Client: The target is a type II toxin-antitoxin system PemK/MazF family toxin from Ferroplasma acidiphilum.

Target sequence: MPESGDVILTRVRFADGSGSKIRPALVLFEELGNVVIAGITTNLRMKGIYISTSEGVPQDSVIKLNYIFTITNDTILKTVFRLSKEKRQLVLKELKEKLEMLDL

Starting minibinder: EAEESAEEEAFFEEMRRAIERLLERLIGEDGEELTKLGYQLAALMDDDPDEEDYEKLVRLFEELERLFEEFERRRRRR

The predicted pose of the binder on its target:
């Protein structure tokens, strides 16, 4: 079972059925067989939460909290590593700030 | 320009399919180096690689392929 804070490689299917791709992602949470993830890129020009190789990621990367999907567990190819507690807390803080837009 | 674009799309699609087949072999594997190369290859493919990235994609693909072969040989020797 994937855990919140796991960095994974997973297949992600497009909603229009046009195809899929394999990409790195961060597990945000799982509920009732649905795994909610945020995309990860190695394009460091992108905005997001940076993770460096010193933290365990194979290559310097950026977590994109504006690029969120729902997948199922059977599309997960590999768990790469799990973010530190500190980094998981930063992800939570940033995501909560985005969600505060609902209260405007 | 259109003919070149169509040829690039066909080559890229063929490369994408080959890379996806290779990445699926990561399922059930525990090698740290396999995981690192798989991550790098998947991430580069996901970032809409351009023509300048193609050489790097090929290098990563070949390196991962070699590493899979090495792991297979080591398991069989026992």
């Amino acid at each position: 079972m994937p855990e919140s804070g796991d960095v994974i490689l997973t297949r992600v299917r497009f909603a229009d059925g046009s195809g899929s791709k394999i990409r790195p992602a961060l597990v945000l949470f799982e509920e009732l067989g649905n795994v909610v993830i945020a995309g990860i890129t190695t394009n460091l020009r992108m905005k997001g939460i940076y993770i460096s190789t010193s933290e365990g990621v194979p290559q310097d990367s950026v977590i994109k909290l504006n690029y969120i999907f729902t997948i199922t567990n059977d599309t997960i190819l590999k768990t790469v590593f799990r973010l530190s507690k500190e980094k998981r807390q930063l992800v939570l803080k940033e995501l909560k700030e985005k969600l505060e837009m609902l209260d405007l | 320009e259109a003919e070149e674009s169509a040829e690039e799309e066909a080559f890229f699609e063929e490369m994408r399919r080959a890379i996806e087949r290779l990445l699926e072999r990561l399922i059930g594997e525990d090698g740290e180096e396999l995981t690192k190369l798989g991550y790098q290859l998947a991430a580069l493919m996901d970032d809409d690689p351009d023509e300048e990235d193609y050489e790097k994609l090929v290098r990563l693909f070949e390196e991962l392929e070699r590493l899979f072969e090495e792991f297979e040989r080591r398991r069989r020797r026992r």

Consultant: All structures and binding effects here come from computer predictions rather than measurements.

Client: What does E32R do to the binder?

Consultant: E32, in helix 2, has no stable contact with the target. The edit is predicted to be very harmful, leaving the mutant without a reliable binding pose. Direct contacts don't explain this, and the starting design remains the template.

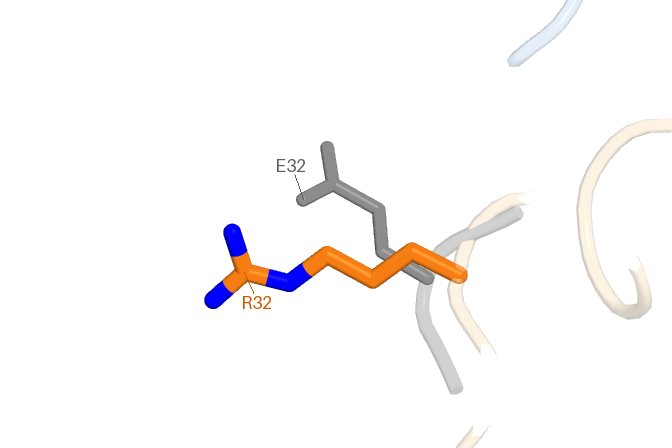
E32R, with no target residue near enough to draw; close-ups show old side chains in gray, new ones in orange and target residues in blue. These views use one predicted model apiece and draw its polar contacts as dashes; a bond that most other predictions lack is treated as absent in the text.

Client: What about D46P?

Consultant: D46, in helix 2, packs against target K21 and R23 and forms salt bridges with both. Predicted affinity decreases sharply. P46 has only a backbone hydrogen bond to K21. Binder I27 gains contacts, but binder A43 and D47 lose their links to target P24 and T41, respectively. Proline's rigid ring may distort this end of the helix.

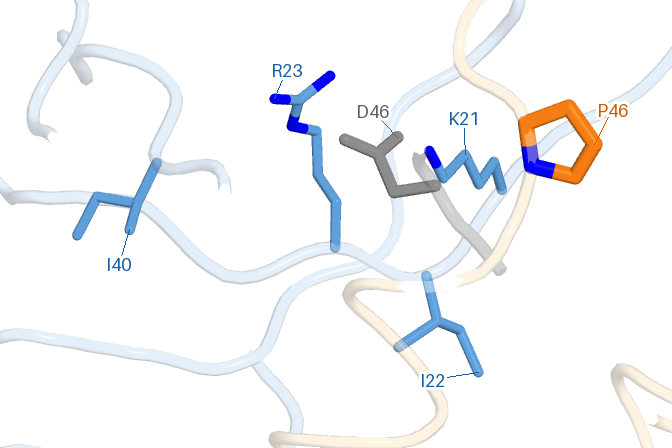
D46P beside target K21, I22, R23 and I40.

Client: And A43E?

Consultant: A43, also in helix 2, rests against target P24 and T42. This mutant is predicted to bind far more weakly, and no dependable pose emerges. Glutamate probably brings too much bulk, and perhaps a poorly solvated charge, to a spot that fits a methyl group.

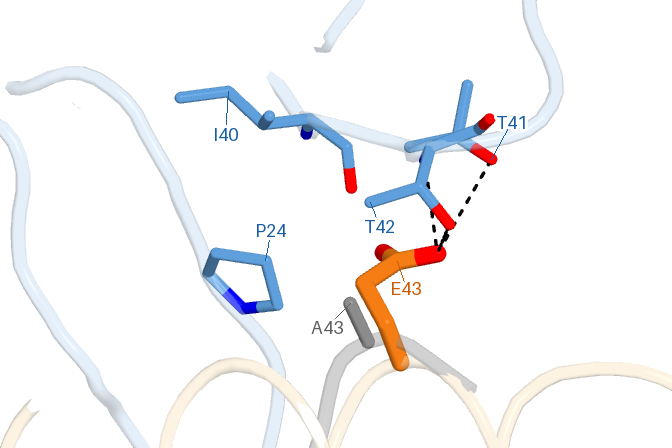
A43E with target P24, I40, T41 and T42.

Client: How does L26R fare?

Consultant: L26, in helix 1, only grazes target L9, L77 and K78. The edit is expected to reduce affinity greatly. R26 makes no lasting target contact, and the salt bridge from binder E20 to target R11 disappears, among other shifts. Leucine may help position the helix despite touching the target so lightly.

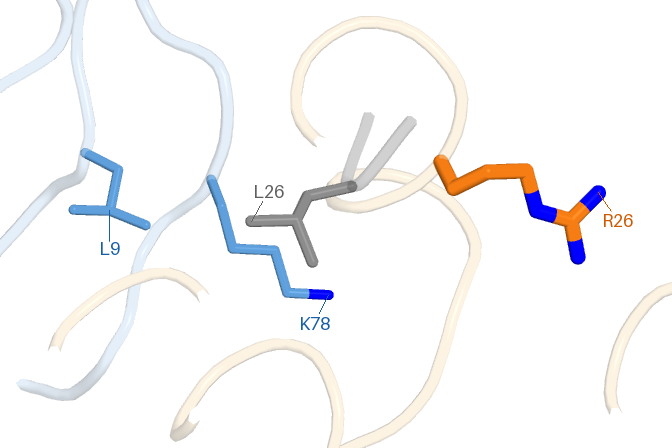
L26R near target L9 and K78.

Client: What happens with I27V?

Consultant: I27 lies in the loop after helix 1 and packs against target L77. Predicted affinity increases, so this mutant becomes the template. V27 keeps the same contact with one carbon fewer. It may fit more comfortably, though the contacts show no clear cause.

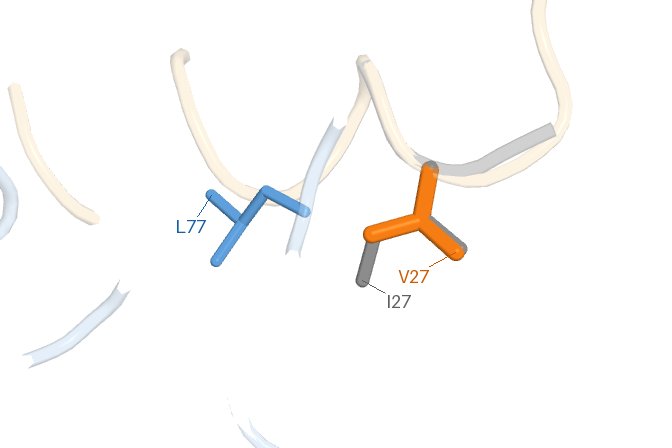
I27V next to target L77.

Client: What does Y39F do?

Consultant: Y39, in helix 2, nestles among target P24, V57, P58 and V80 and hydrogen-bonds to target S61. The edit is predicted to be harmful. F39 keeps the packing and also touches target L9, but has no hydroxyl for S61. Binder Q40 and A43 also lose contact with target Q59 and T42, respectively, so the hydroxyl may help seat the helix in this template.

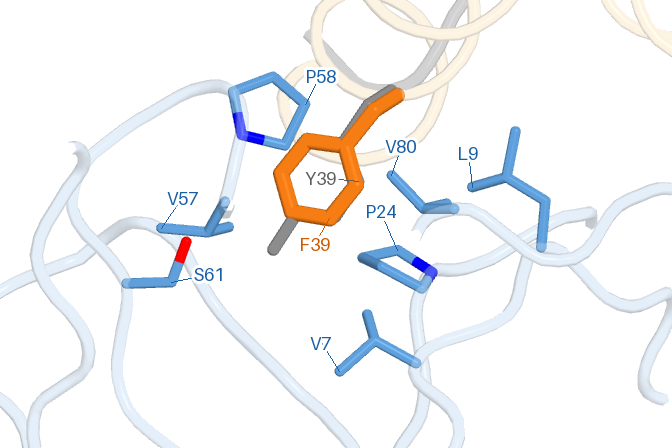
Y39F among target V7, L9, P24, V57, P58, S61 and V80.

Client: And A43L?

Consultant: It replaces the methyl group facing target P24 and T42. A large decrease in affinity is predicted. L43 additionally reaches target I40 and T41, while binder D46 stops packing against target R23. Since an uncharged replacement also fares poorly, crowding is the likely trouble.

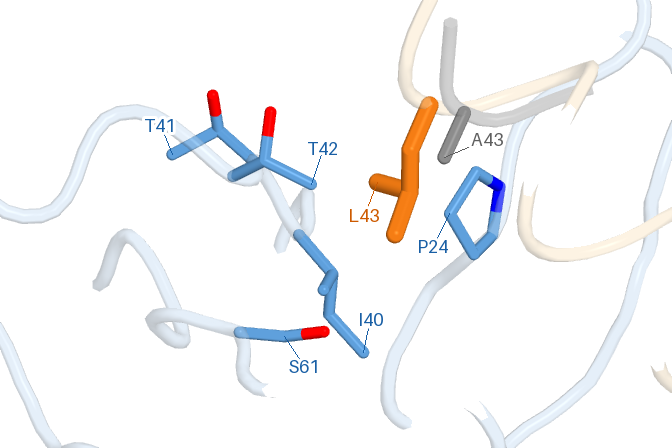
A43L with target P24, I40, T41, T42 and S61.

Client: What about L26I?

Consultant: The original leucine brushes target L9, L77 and K78. With isoleucine, the binder is predicted to bind much more weakly. I26 just skims K78, although binder Y39 gains contact with L9. Hydrophobicity alone seems insufficient here; leucine's shape or its stronger preference for helices may matter.

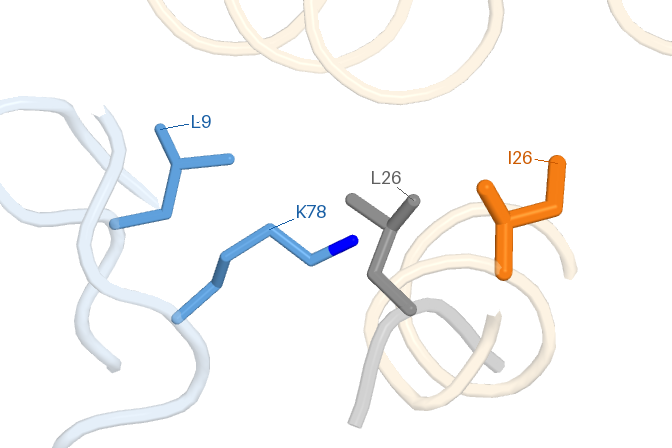
L26I near target L9 and K78.

Client: How does K36L turn out?

Consultant: K36, in helix 2, lies against target P58. The edit is expected to reduce affinity. L36 still touches P58, so the contacts leave this unexplained. Lysine may suit the site because it offers a flexible carbon chain for packing while its charged tip stays in water.

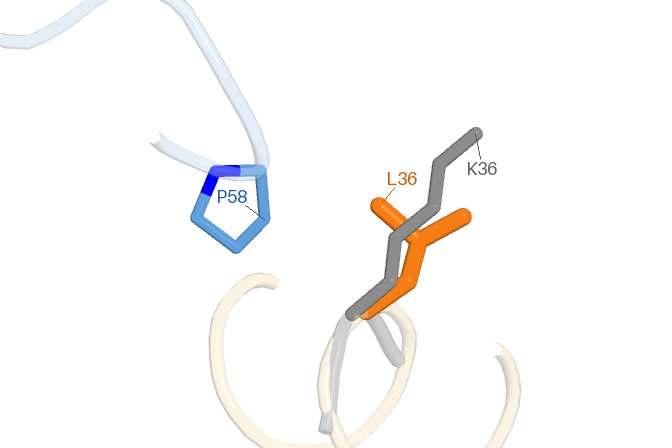
K36L beside target P58.

Client: What happens with E20L?

Consultant: E20, in helix 1, forms a salt bridge with target R11 and packs against target I22. Predicted affinity decreases steeply, and the mutant cannot be placed on the target with confidence. Leucine cannot pair with arginine's positive charge, which suggests the salt bridge is an anchor.

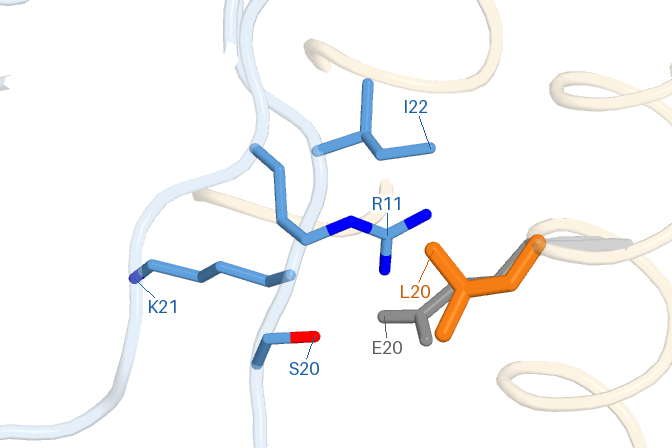
E20L with target R11, S20, K21 and I22.

Client: And D30Y?

Consultant: D30, in the loop between the first two helices, makes only glancing contact with target K78. The edit is predicted to be very harmful, with no trustworthy pose. So faint a contact explains little, but aspartate may shape the loop or offer a favorable charge near the lysine.

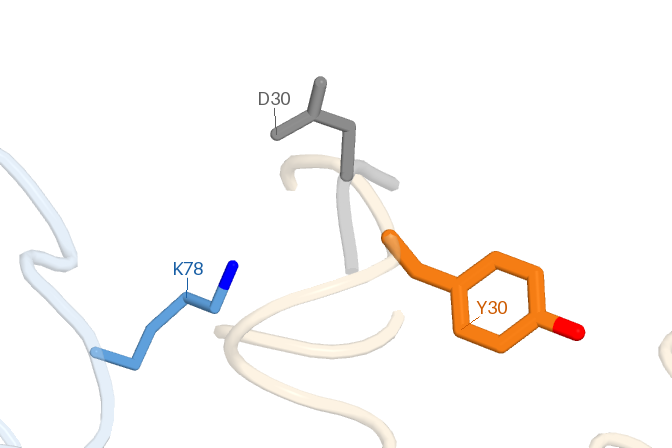
D30Y, overlaid on the template's pose, with target K78.

Client: What does E20D do?

Consultant: It shortens the acid that pairs with target R11 and touches target I22. This is predicted to be harmless, though no gain, so the template keeps E20. D20 preserves the salt bridge and loses the I22 packing. Taken with E20L, this suggests that charge matters more than length.

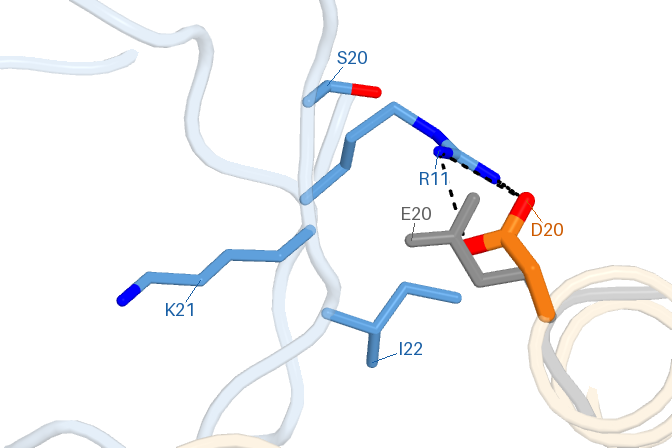
E20D with target R11, S20, K21 and I22.

Client: How about Y39A?

Consultant: This removes the ring that packs against target P24, V57, P58 and V80, along with the hydroxyl that reaches target S61. The mutant is predicted to bind far more weakly and has no convincing pose. Alanine presumably leaves this hydrophobic pocket unfilled.

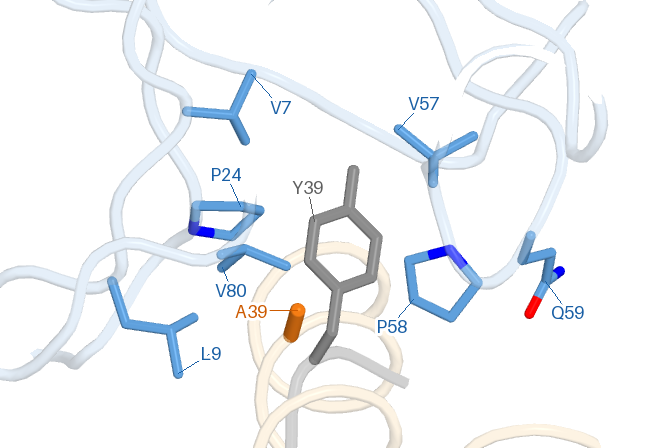
Y39A among target V7, L9, P24, V57, P58, Q59 and V80.

Client: And A43M?

Consultant: Here a long, flexible side chain replaces the alanine against target P24 and T42. It is expected to reduce affinity substantially. Like leucine, M43 adds contacts with target I40 and T41. All three larger replacements fare badly, which points to a size limit that extra contacts cannot offset.

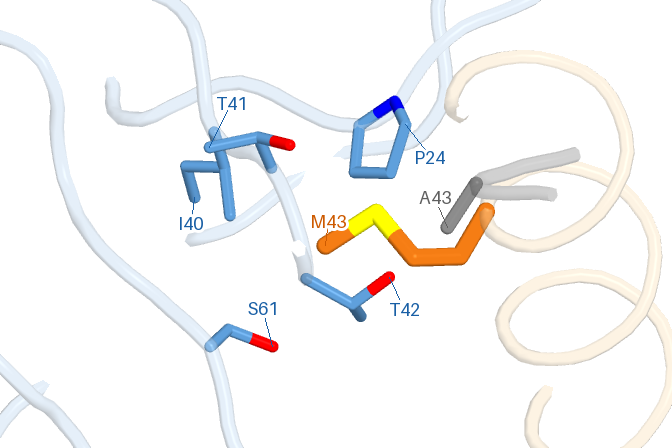
A43M with target P24, I40, T41, T42 and S61.

Client: What does D46P do now that the template carries V27?

Consultant: D46 still has its packing and salt bridges with target K21 and R23. Proline is again predicted to be very harmful, and this time no reliable pose is found. Its constrained backbone and missing amide hydrogen remain plausible causes.

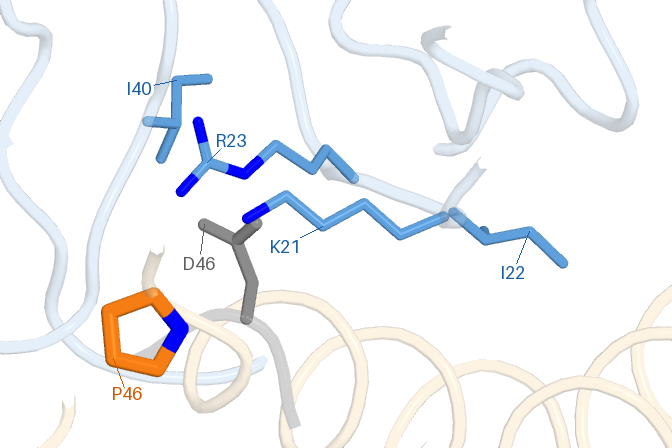
D46P on the V27 template, beside target K21, I22, R23 and I40.

Client: What about D46A?

Consultant: It removes the same two salt bridges, to target K21 and R23. The mutant is predicted to bind more tightly and becomes the template. A46 packs against R23 and makes a backbone hydrogen bond to K21. Binder D48 now forms a salt bridge with K21, and binder D47 gains packing against target T41. Alanine probably supports the helix while letting its neighbors settle in. That also suggests proline's problem lies in the backbone rather than the lost charge.

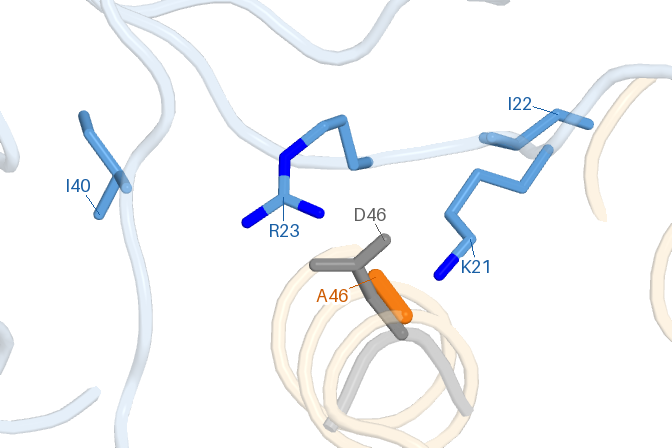
D46A beside target K21, I22, R23 and I40.

Client: How does L23M fare?

Consultant: L23, in helix 1, packs against target I22. Predicted affinity decreases by a wide margin. M23 still touches I22, and binder A42 now does too, so no lost contact accounts for it. Leucine's branched shape may fit better than methionine's more mobile chain.

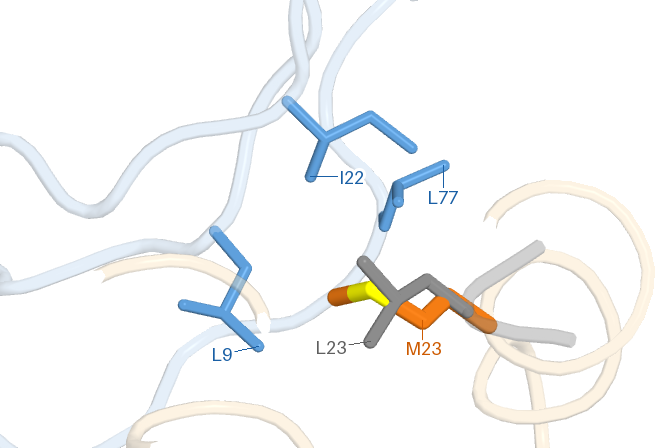
L23M with target L9, I22 and L77.

Client: And Y39F on the template with A46?

Consultant: Y39 here packs against target L9, P24, V57, P58 and V80 and hydrogen-bonds to target S61. Predicted affinity is essentially unchanged, and the template keeps tyrosine. F39 loses the hydrogen bond but retains all the packing, with no neighboring contacts lost this time. The ring appears to be the main requirement, while the hydroxyl's value depends on the surrounding design.

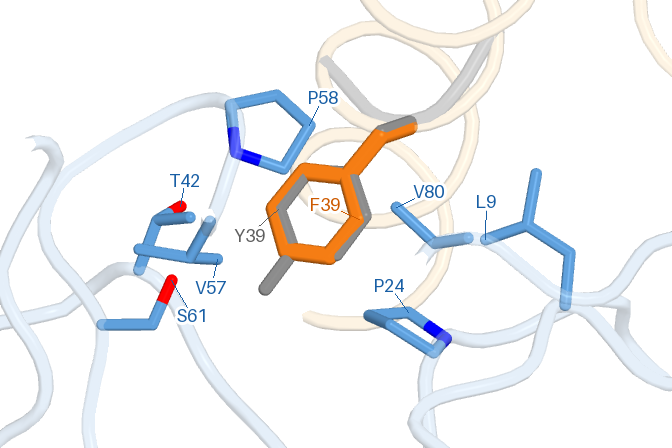
Y39F on the A46 template, among target L9, P24, T42, V57, P58, S61 and V80.

Client: What about E32R on this template?

Consultant: E32 still has no persistent contact with the target. The edit is now predicted to be harmless, but brings no benefit and is not kept. R32 makes no stable contact either. The template with V27 and A46 may tolerate changes better than the start, though the contacts don't show why.

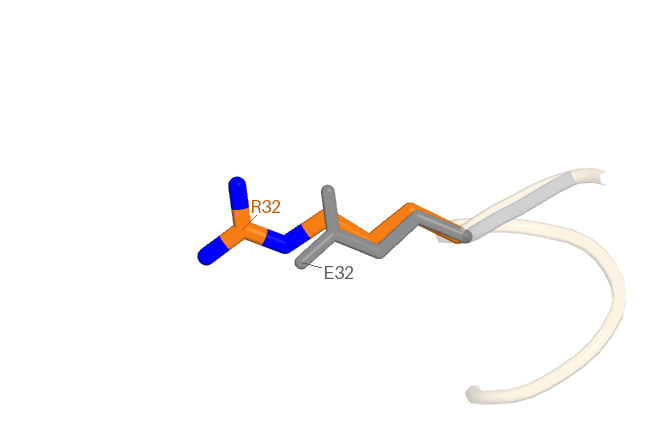
E32R on the A46 template, with no target residue near enough to draw.

Client: Which design comes out best overall?

Consultant: The one carrying I27V and D46A. It is predicted to bind more tightly than the start, with a confidently modelled interface.

Final sequence: EAEESAEEEAFFEEMRRAIERLLERLVGEDGEELTKLGYQLAALMADDPDEEDYEKLVRLFEELERLFEEFERRRRRR

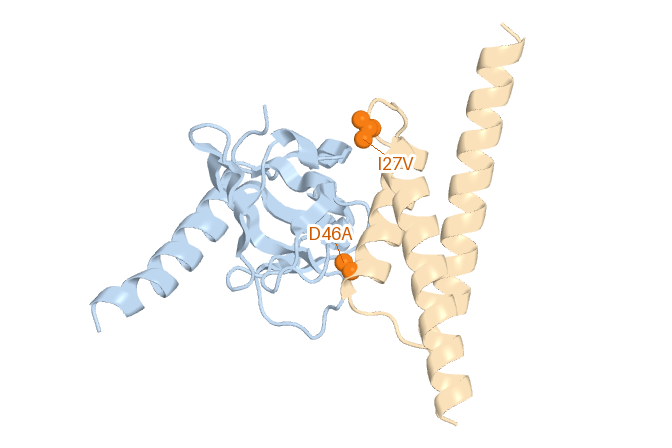
The final complex, with the target in pale blue, the binder in pale orange and the side chains changed from the start as orange spheres.

Client: What does this target want from a binder?

Consultant: In helix 2, the predictions favor an aromatic ring at 39, filling the pocket of target L9, P24, V57, P58 and V80, with tyrosine the safer choice. They favor alanine at 43 against target P24 and T42, alanine at 46 by target K21 and R23, and lysine over leucine at 36. Binder D47 hydrogen-bonds to target T41 and T42, and binder D48 pairs with K21, though neither is tested by an edit.

In helix 1 and the following loop, they favor an acid at 20 for target R11, leucine at 23 against target I22, and valine at 27 against target L77. Binder L26 and D30 are best retained despite their light contacts.

The predictions argue against enlarging 43, placing proline at 46, removing the ring at 39 or losing the charge at 20. Even mild hydrophobic swaps at 23 and 26 are expected to cost a great deal of affinity.